# Fitting a minibinder to a dioxygenase small subunit

How can a small helical protein cover a mixture of nonpolar side chains, charges and exposed backbone without taking water away from polar groups and leaving them unpaired? That was the problem posed by this site on the 3-phenylpropionate/cinnamic acid dioxygenase small subunit from Actinomycetes.

Target sequence: MPLSTADRLAIHELISLHGHLADDRRHDDLAELLTEDAAYDVSDFGLGTVRGLPALTDLFRTAPGDQPRGHHVTNVIVTEEPGLDDVARVRSKGIAVMADGRADTVGYDDEVVRTPAGWRIRRRKVVARS

Starting minibinder, 86 residues: MSKREIYREYLEEIVEFVEKNVGVDLDLIVAIMYQKFDDLDDPEDLKEFLKNLVDSFYAYVKRKGINSEEDKEFLKKLRKKIEELE

This is the structural model for those sequences.
Amino acid sequence: MPLSTADRLAIHELISLHGHLADDRRHDDLAELLTEDAAYDVSDFGLGTVRGLPALTDLFRTAPGDQPRGHHVTNVIVTEEPGLDDVARVRSKGIAVMADGRADTVGYDDEVVRTPAGWRIRRRKVVARS
Amino acid sequence: MSKREIYREYLEEIVEFVEKNVGVDLDLIVAIMYQKFDDLDDPEDLKEFLKNLVDSFYAYVKRKGINSEEDKEFLKKLRKKIEELE
């Protein structure tokens, strides 16, 4: 069954939620964004992949306090996964406005899945090339 | 000063570079850098970790374009310091 308009809207909102969670420092709410078994691939930065919501939450909670002024996710393209009704691929751009006003960007290559609680990111690759 | 202490100083230089130049997922990236460093005991593993990290950020700087010559030189010098530590 193809993705409905409602599914696509929900996925766009999911991707946008990242910036709100980051800016609001909602480290304990990552289950609203990610699955329990999520893989967060930062290998483009030489740092491999972090697996599991507990590990990701601990990292965000213990991170140094310095943060960009704002986190934004834009350029969201949702693509259906052939043969799967409950999986989609999402490409987007992450943009941070830094404390000194400069901007930095990455790409996101995501796999999102339908769960009983809504759509969630199961795999995210942070693409250093923007 | 021990090798580990010197490698920790190099890690802090990389963190400073990252805080200046990387915005998206900054908190996650910095936290992982410290965790991976703290999880390694063997000086040769620390050396390889730091070299790979610098090489990855050098590739990042190259993708950002020509306004990054100061950053390229910083990373090249740091890479050399890491490589030359006995």

All structures and changes in binding described here came from computation, with nothing measured at the bench. Each trial made one or more swaps in the parent, meaning the best binder up to that point.

## 1. D25E

D25E improved predicted binding. In the loop between the binder's first two helices, D25 had hydrogen bonded to target Y40 and Y108 while resting against Y40. Glutamate kept all of this and added packing against target Y108 and V126. Its extra methylene probably allowed a closer fit with the same carboxylate chemistry. E25 was carried forward.

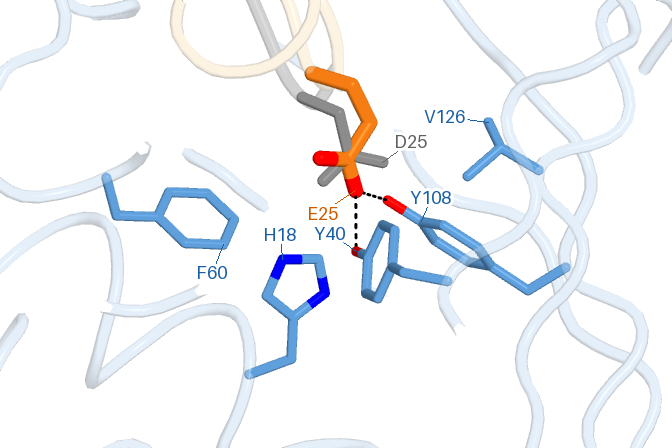
D25E, with the old side chain in gray, the new one in orange, and target residues including Y40, Y108 and V126 in blue. Here and below, any dashes link polar atoms that lie close in one sampled model; a bond that most other predictions lack is treated as absent in the text.

## 2. I32F, Y34D, L53Q, S56F

With I32F, Y34D, L53Q and S56F, the modelled interaction got weaker. On binder helix 2, F32 reached target V42 and T49 but left L59, while D34 lost the tyrosine's contact with target P64. On helix 3, Q53 traded packing against target L47 for a hydrogen bond to the F45 backbone, and F56 spread across target D44, F45 and G46. Lost nonpolar coverage may have outweighed the additions, and the parent stayed.

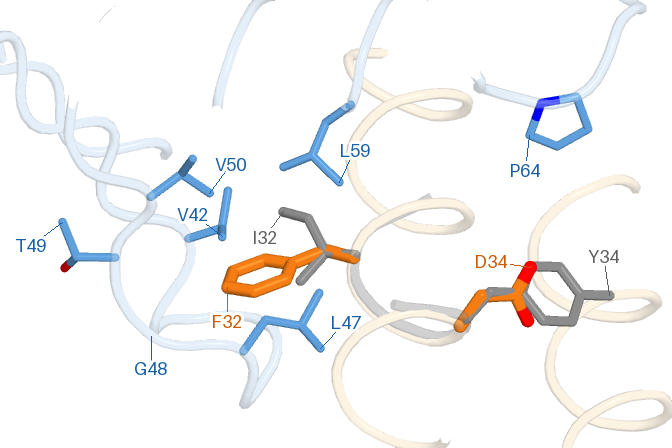
I32F and Y34D near target V42, L47, V50, L59 and P64.

## 3. N21H, G23F, I32D, Y34V

Together, N21H, G23F, I32D and Y34V were expected to hurt. Binder F23 exchanged glycine's backbone hydrogen bond to target D104 for packing against M98, R102, A103 and D104. Binder H21 stayed peripheral, and V34 lost touch with target P64. D32 put a carboxylate against target L47 and L59, a plausible penalty because leucines cannot replace the water around a charge. No swap was isolated, and none was kept.

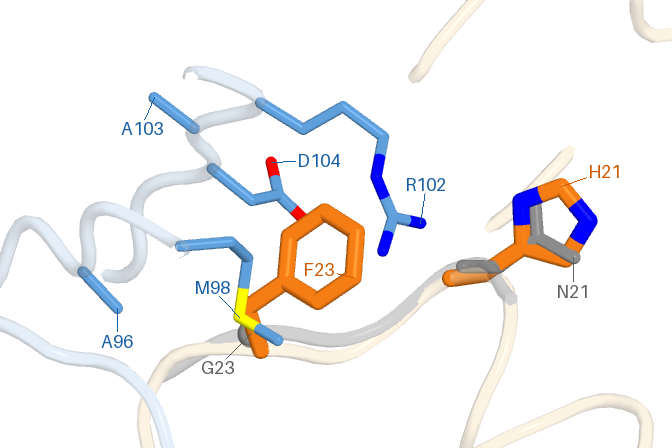
G23F and N21H beside target M98, R102, A103 and D104.

## 4. L28V

Predicted binding was reduced by L28V. From binder helix 2, leucine had reached target Y40, L59 and F60, whereas valine reached only F60. The hydrogen bond from binder D27 to target Q67 also disappeared. Valine seemed too short for this hydrophobic pocket, so the parent retained leucine.

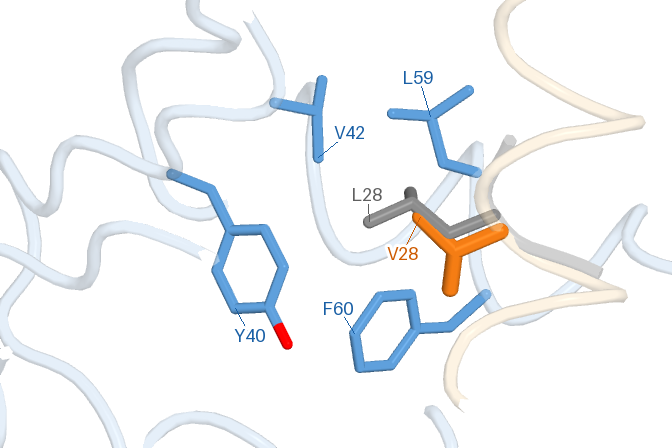
L28V among target Y40, V42, L59 and F60.

## 5. G23V, L28F

Pairing G23V with L28F made the modelled interaction stronger. Binder V23 gave up the backbone hydrogen bond to target D104 but lay against the strand residues A96, M98, A103 and D104. Binder F28 kept target Y40 and L59 and met L56 instead of F60 in this model, while binder I29 picked up target V42. Both swaps plausibly buried more nonpolar surface, though their shares could not be separated. Both entered the parent.

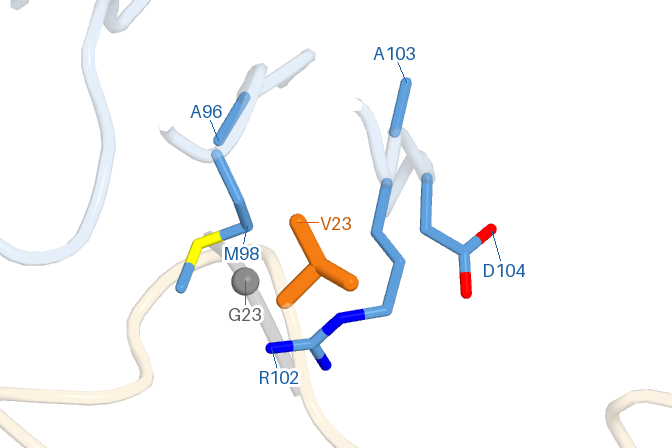
G23V with target A96, M98, R102, A103 and D104.

## 6. L26E, Q35S, F57Y, R63M

The combination of L26E, Q35S, F57Y and R63M was expected to help. On binder helix 3, Y57 preserved the ring contact with target F45 and added a hydrogen bond to its backbone. M63 replaced arginine's hydrogen bond to the target D44 backbone with packing against A128.

On helix 2, position 26 went from grazing target M98 to grazing D66, and S35 gave up most of glutamine's contact with target L59. The binder also lost K20's backbone bond to target R102 and E25's contact with target V126. The helix 3 swaps looked the likelier contributors, and all four were carried forward.

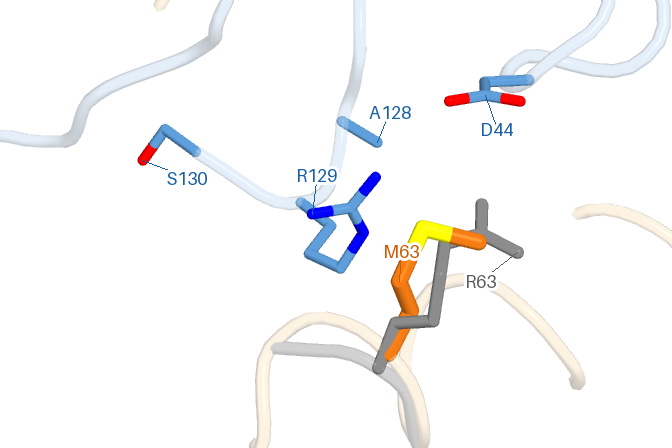
R63M alongside target D44, A128, R129 and S130.

## 7. V24A, M63R

V24A with M63R sharply reduced predicted binding. In the binder loop, V24 had spanned the target strands at G94–A96 and D104–V106, but alanine retained only T105 and V106. Binder R63 merely brushed target D44, A128 and R129, where methionine had sat against A128. Poorer packing at either position could have contributed, and the pair was dropped.

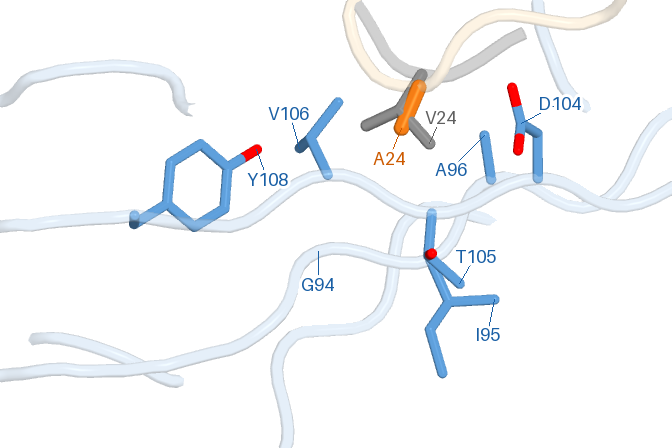
V24A over target G94, I95, A96, D104, T105 and V106.

## 8. V23I, F28L, S56A, I66V

The modelled interaction weakened with V23I, F28L, S56A and I66V. Binder I23 added target R102 to valine's contacts, but L28 no longer reached target L56, and binder I29 lost target V42. Binder position 56 remained marginal, and position 66 had no lasting contact before or after. The result was consistent with a pocket that preferred phenylalanine, without proving it. The parent stood.

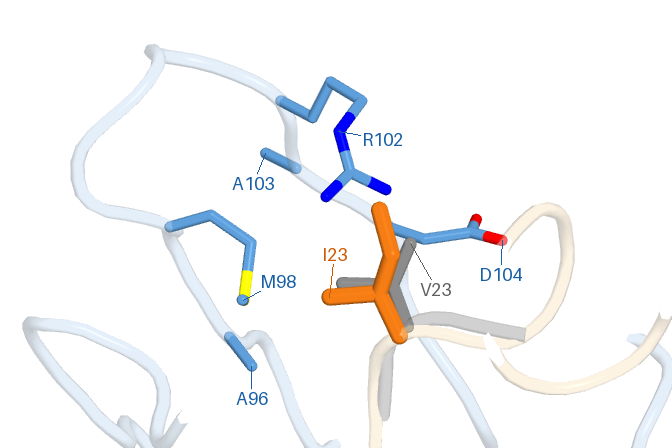
V23I next to target A96, M98, R102, A103 and D104.

## 9. D27P, V30I

D27P and V30I left predicted binding essentially unchanged. Near the start of binder helix 2, D27 had touched target A63 and hydrogen bonded to Q67; proline instead lay against A63, P64 and Q67. Binder I30 met target P64 as valine had. Proline is often tolerated in a helix's first turn, and its packing may have offset the lost bond. Neither swap was adopted.

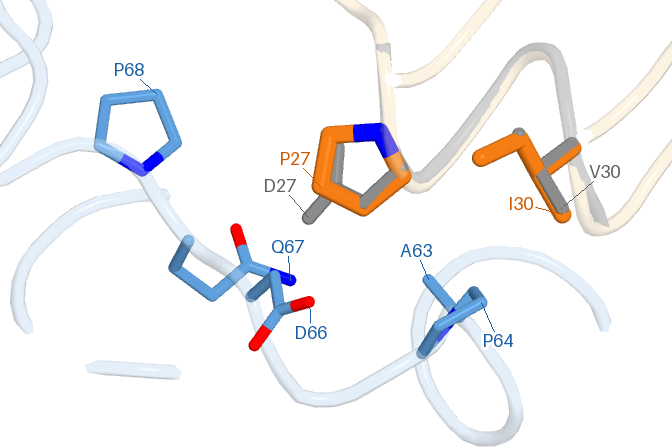
D27P and V30I by target A63, P64 and Q67.

## 10. V24N, A31M

V24N plus A31M was expected to hurt considerably. Binder N24 hydrogen bonded to the target G94 backbone and still touched A96 and V106, but lost I95, D104 and T105. Binder M31 extended alanine's contact with target A63 to T62 and P64, while binder V30 lost P64. The new bond may not have repaid the cost of burying an amide, although methionine could also have disturbed the fit. Both were discarded.

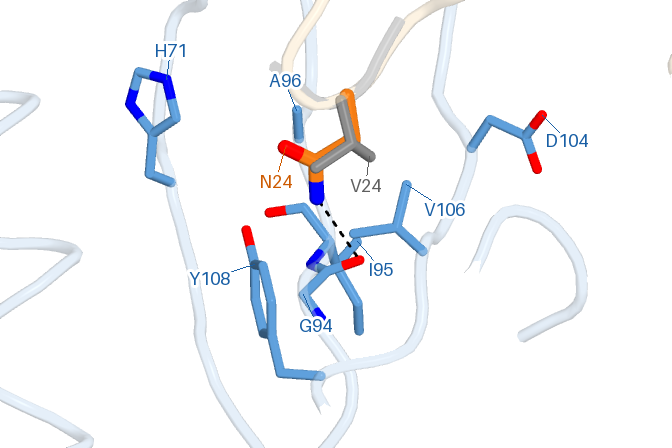
V24N facing target G94, I95, A96, D104 and V106.

## 11. M63R

On its own, M63R reduced predicted binding. Arginine only skimmed target D44, A128 and S130, giving up methionine's packing against A128. Binder K64 also lost its hydrogen bonds to the target backbone at T105 and A128, and binder Y60 left target F45. Methionine apparently helped seat this end of helix 3, and it stayed. The drop was smaller than in trial 7, suggesting that V24A had added to that loss.

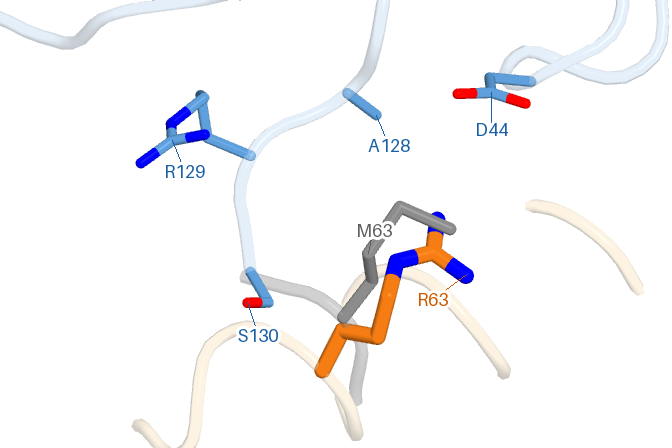
M63R near target D44, A128, R129 and S130.

## 12. I14L, Y57F

I14L and Y57F gave a weaker modelled interaction. Neither residue at position 14, in binder helix 1, made lasting contact with the target. Binder F57 still touched target F45 but lacked the hydroxyl to bond to its backbone. That was the most direct explanation, though an effect of L14 on the binder's fold remained possible. The parent was retained.

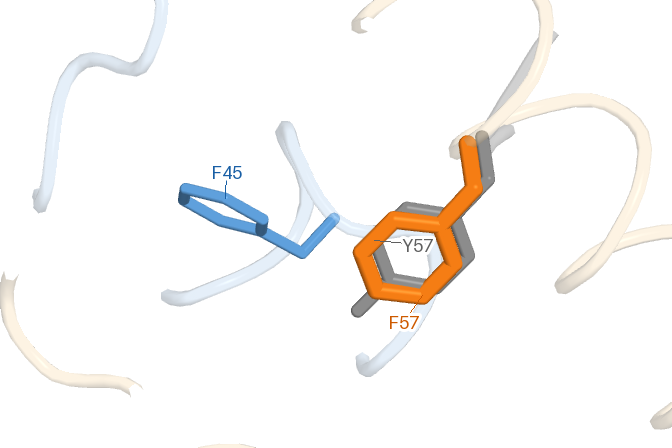
Y57F beside target F45.

## 13. M33Y, Y60F

After M33Y and Y60F, predicted binding was greatly reduced. Binder Y33 kept methionine's contact with target L47 and added a hydrogen bond to the F45 backbone. Binder F60 held on to target A128 but lost F45. Elsewhere, binder V22, D27 and I29 lost their interactions with target F45, Q67 and V42, respectively. A shifted fit was possible, but the contacts did not clearly explain so large a drop. Neither swap was kept.

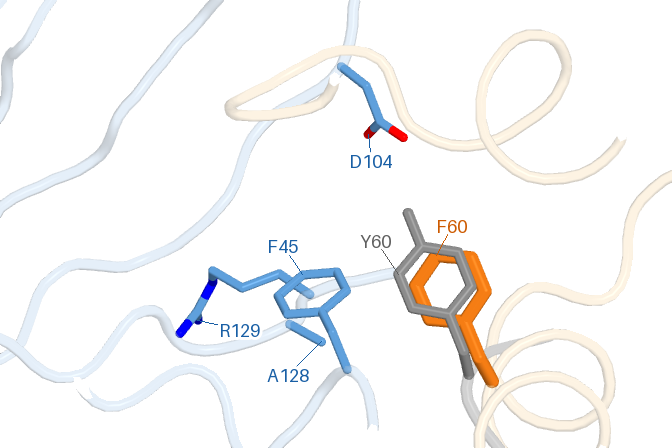
Y60F with target F45, D104, A128 and R129.

## 14. D27Q, A31S, K36N, S56A

D27Q, A31S, K36N and S56A made the modelled interaction much weaker. Binder Q27 still bonded to target Q67, S31 added a bond to the target L59 backbone, and A56 settled against target F45. However, N36 largely withdrew from target L47, binder E25 lost packing against target Y40, and binder K64 lost its bond to the target A128 backbone. These scattered losses pointed to no single cause, and the set was rejected.

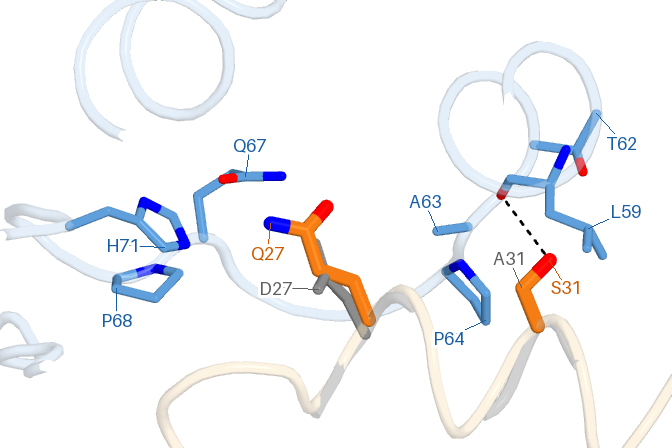
D27Q and A31S near target L59, A63, P64 and Q67.

## 15. V24A

V24A alone was expected to hurt. Alanine again touched only target T105 and V106, abandoning G94, I95, A96 and D104. New hydrogen bonds from binder S56 and Y60 to the target did not compensate. This supported the inference that valine's branched, nonpolar side chain filled the space over the strands, so V24 remained. The loss was milder than when M63R accompanied it.

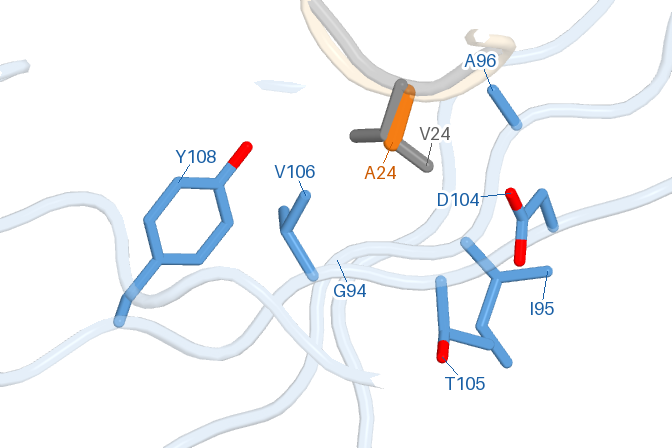
V24A against target G94, I95, A96, T105 and V106.

## 16. D27G, I29L

With D27G and I29L, predicted binding stayed about the same. Binder G27 lost the bond to target Q67 and only grazed A63 and P64, again suggesting that this bond was dispensable. Binder L29 covered target V42, F45 and L47 just as isoleucine had. Binder Y57 also lost its bond to the target F45 backbone, a caution against resting too much on that interaction. The parent was not replaced.

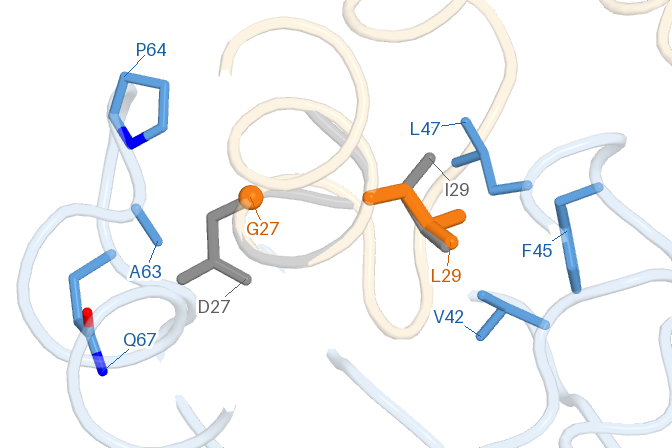
I29L and D27G with target V42, F45, L47, A63 and Q67.

## 17. I29V, M33A, K36N, F49H

I29V, M33A, K36N and F49H reduced predicted binding severely. In the parent, all four binder residues had touched target L47, with I29 also reaching target V42 and F45. The variant could not be placed reliably on the target, so its contacts were unknown. Smaller or more polar side chains may have dismantled the hydrophobic cradle around L47 or destabilized the binder itself. None was carried forward.

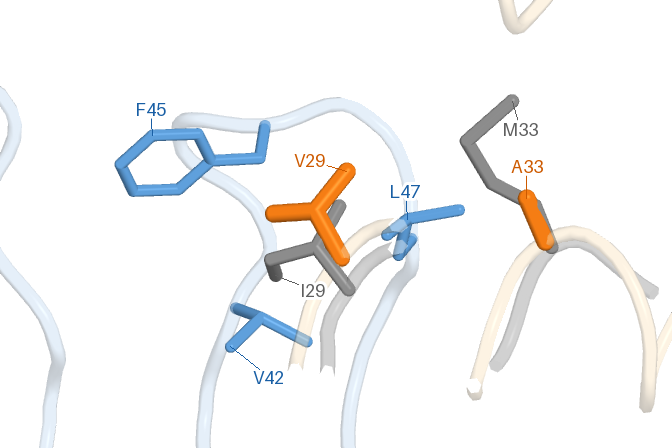
I29V and M33A shown with target V42, F45 and L47.

## The final design and what this target wants

The best design was the one from trial 6, carrying G23V, D25E, L26E, L28F, Q35S, F57Y and R63M. Its predicted binding was far better than the starting design's, and its interface was modelled with confidence.

Final sequence: MSKREIYREYLEEIVEFVEKNVVVEEDFIVAIMYSKFDDLDDPEDLKEFLKNLVDSYYAYVKMKGINSEEDKEFLKKLRKKIEELE

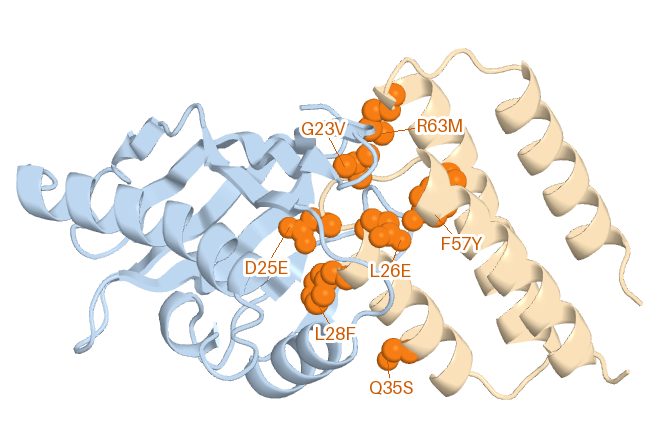
The whole final complex, with the target in pale blue, the binder in pale orange and side chains that differ from the start as orange spheres.

In the binder loop, the predictions favored compact, branched hydrophobes at 23 and 24 over the target strands, followed by glutamate at 25 to reach target Y40 and Y108. On helix 2, they favored a large hydrophobe at 28, with phenylalanine in the best design, for the pocket of target Y40, L56, L59 and F60. They also favored keeping nonpolar surface around target L47, supplied by binder 29, 32, 33, 49 and 53 and the long side chain of K36. On helix 3, the preferred arrangement had tyrosines at 57 and 60 against target F45, methionine at 63 against target A128, and K64 in a salt bridge with target D104. Single swaps supported the choices at 24, 25 and 63 and the need for size at 28; the rest was inferred from combinations and contacts.

Binder positions 27 and 30 appeared more tolerant, and leucine seemed acceptable at 29. The predictions disfavored shrinking 24 or 28, arginine at 63, and combinations that put polar groups on the hydrophobic patches. Extra hydrogen bonds repeatedly failed to rescue modelled binding when established packing was lost.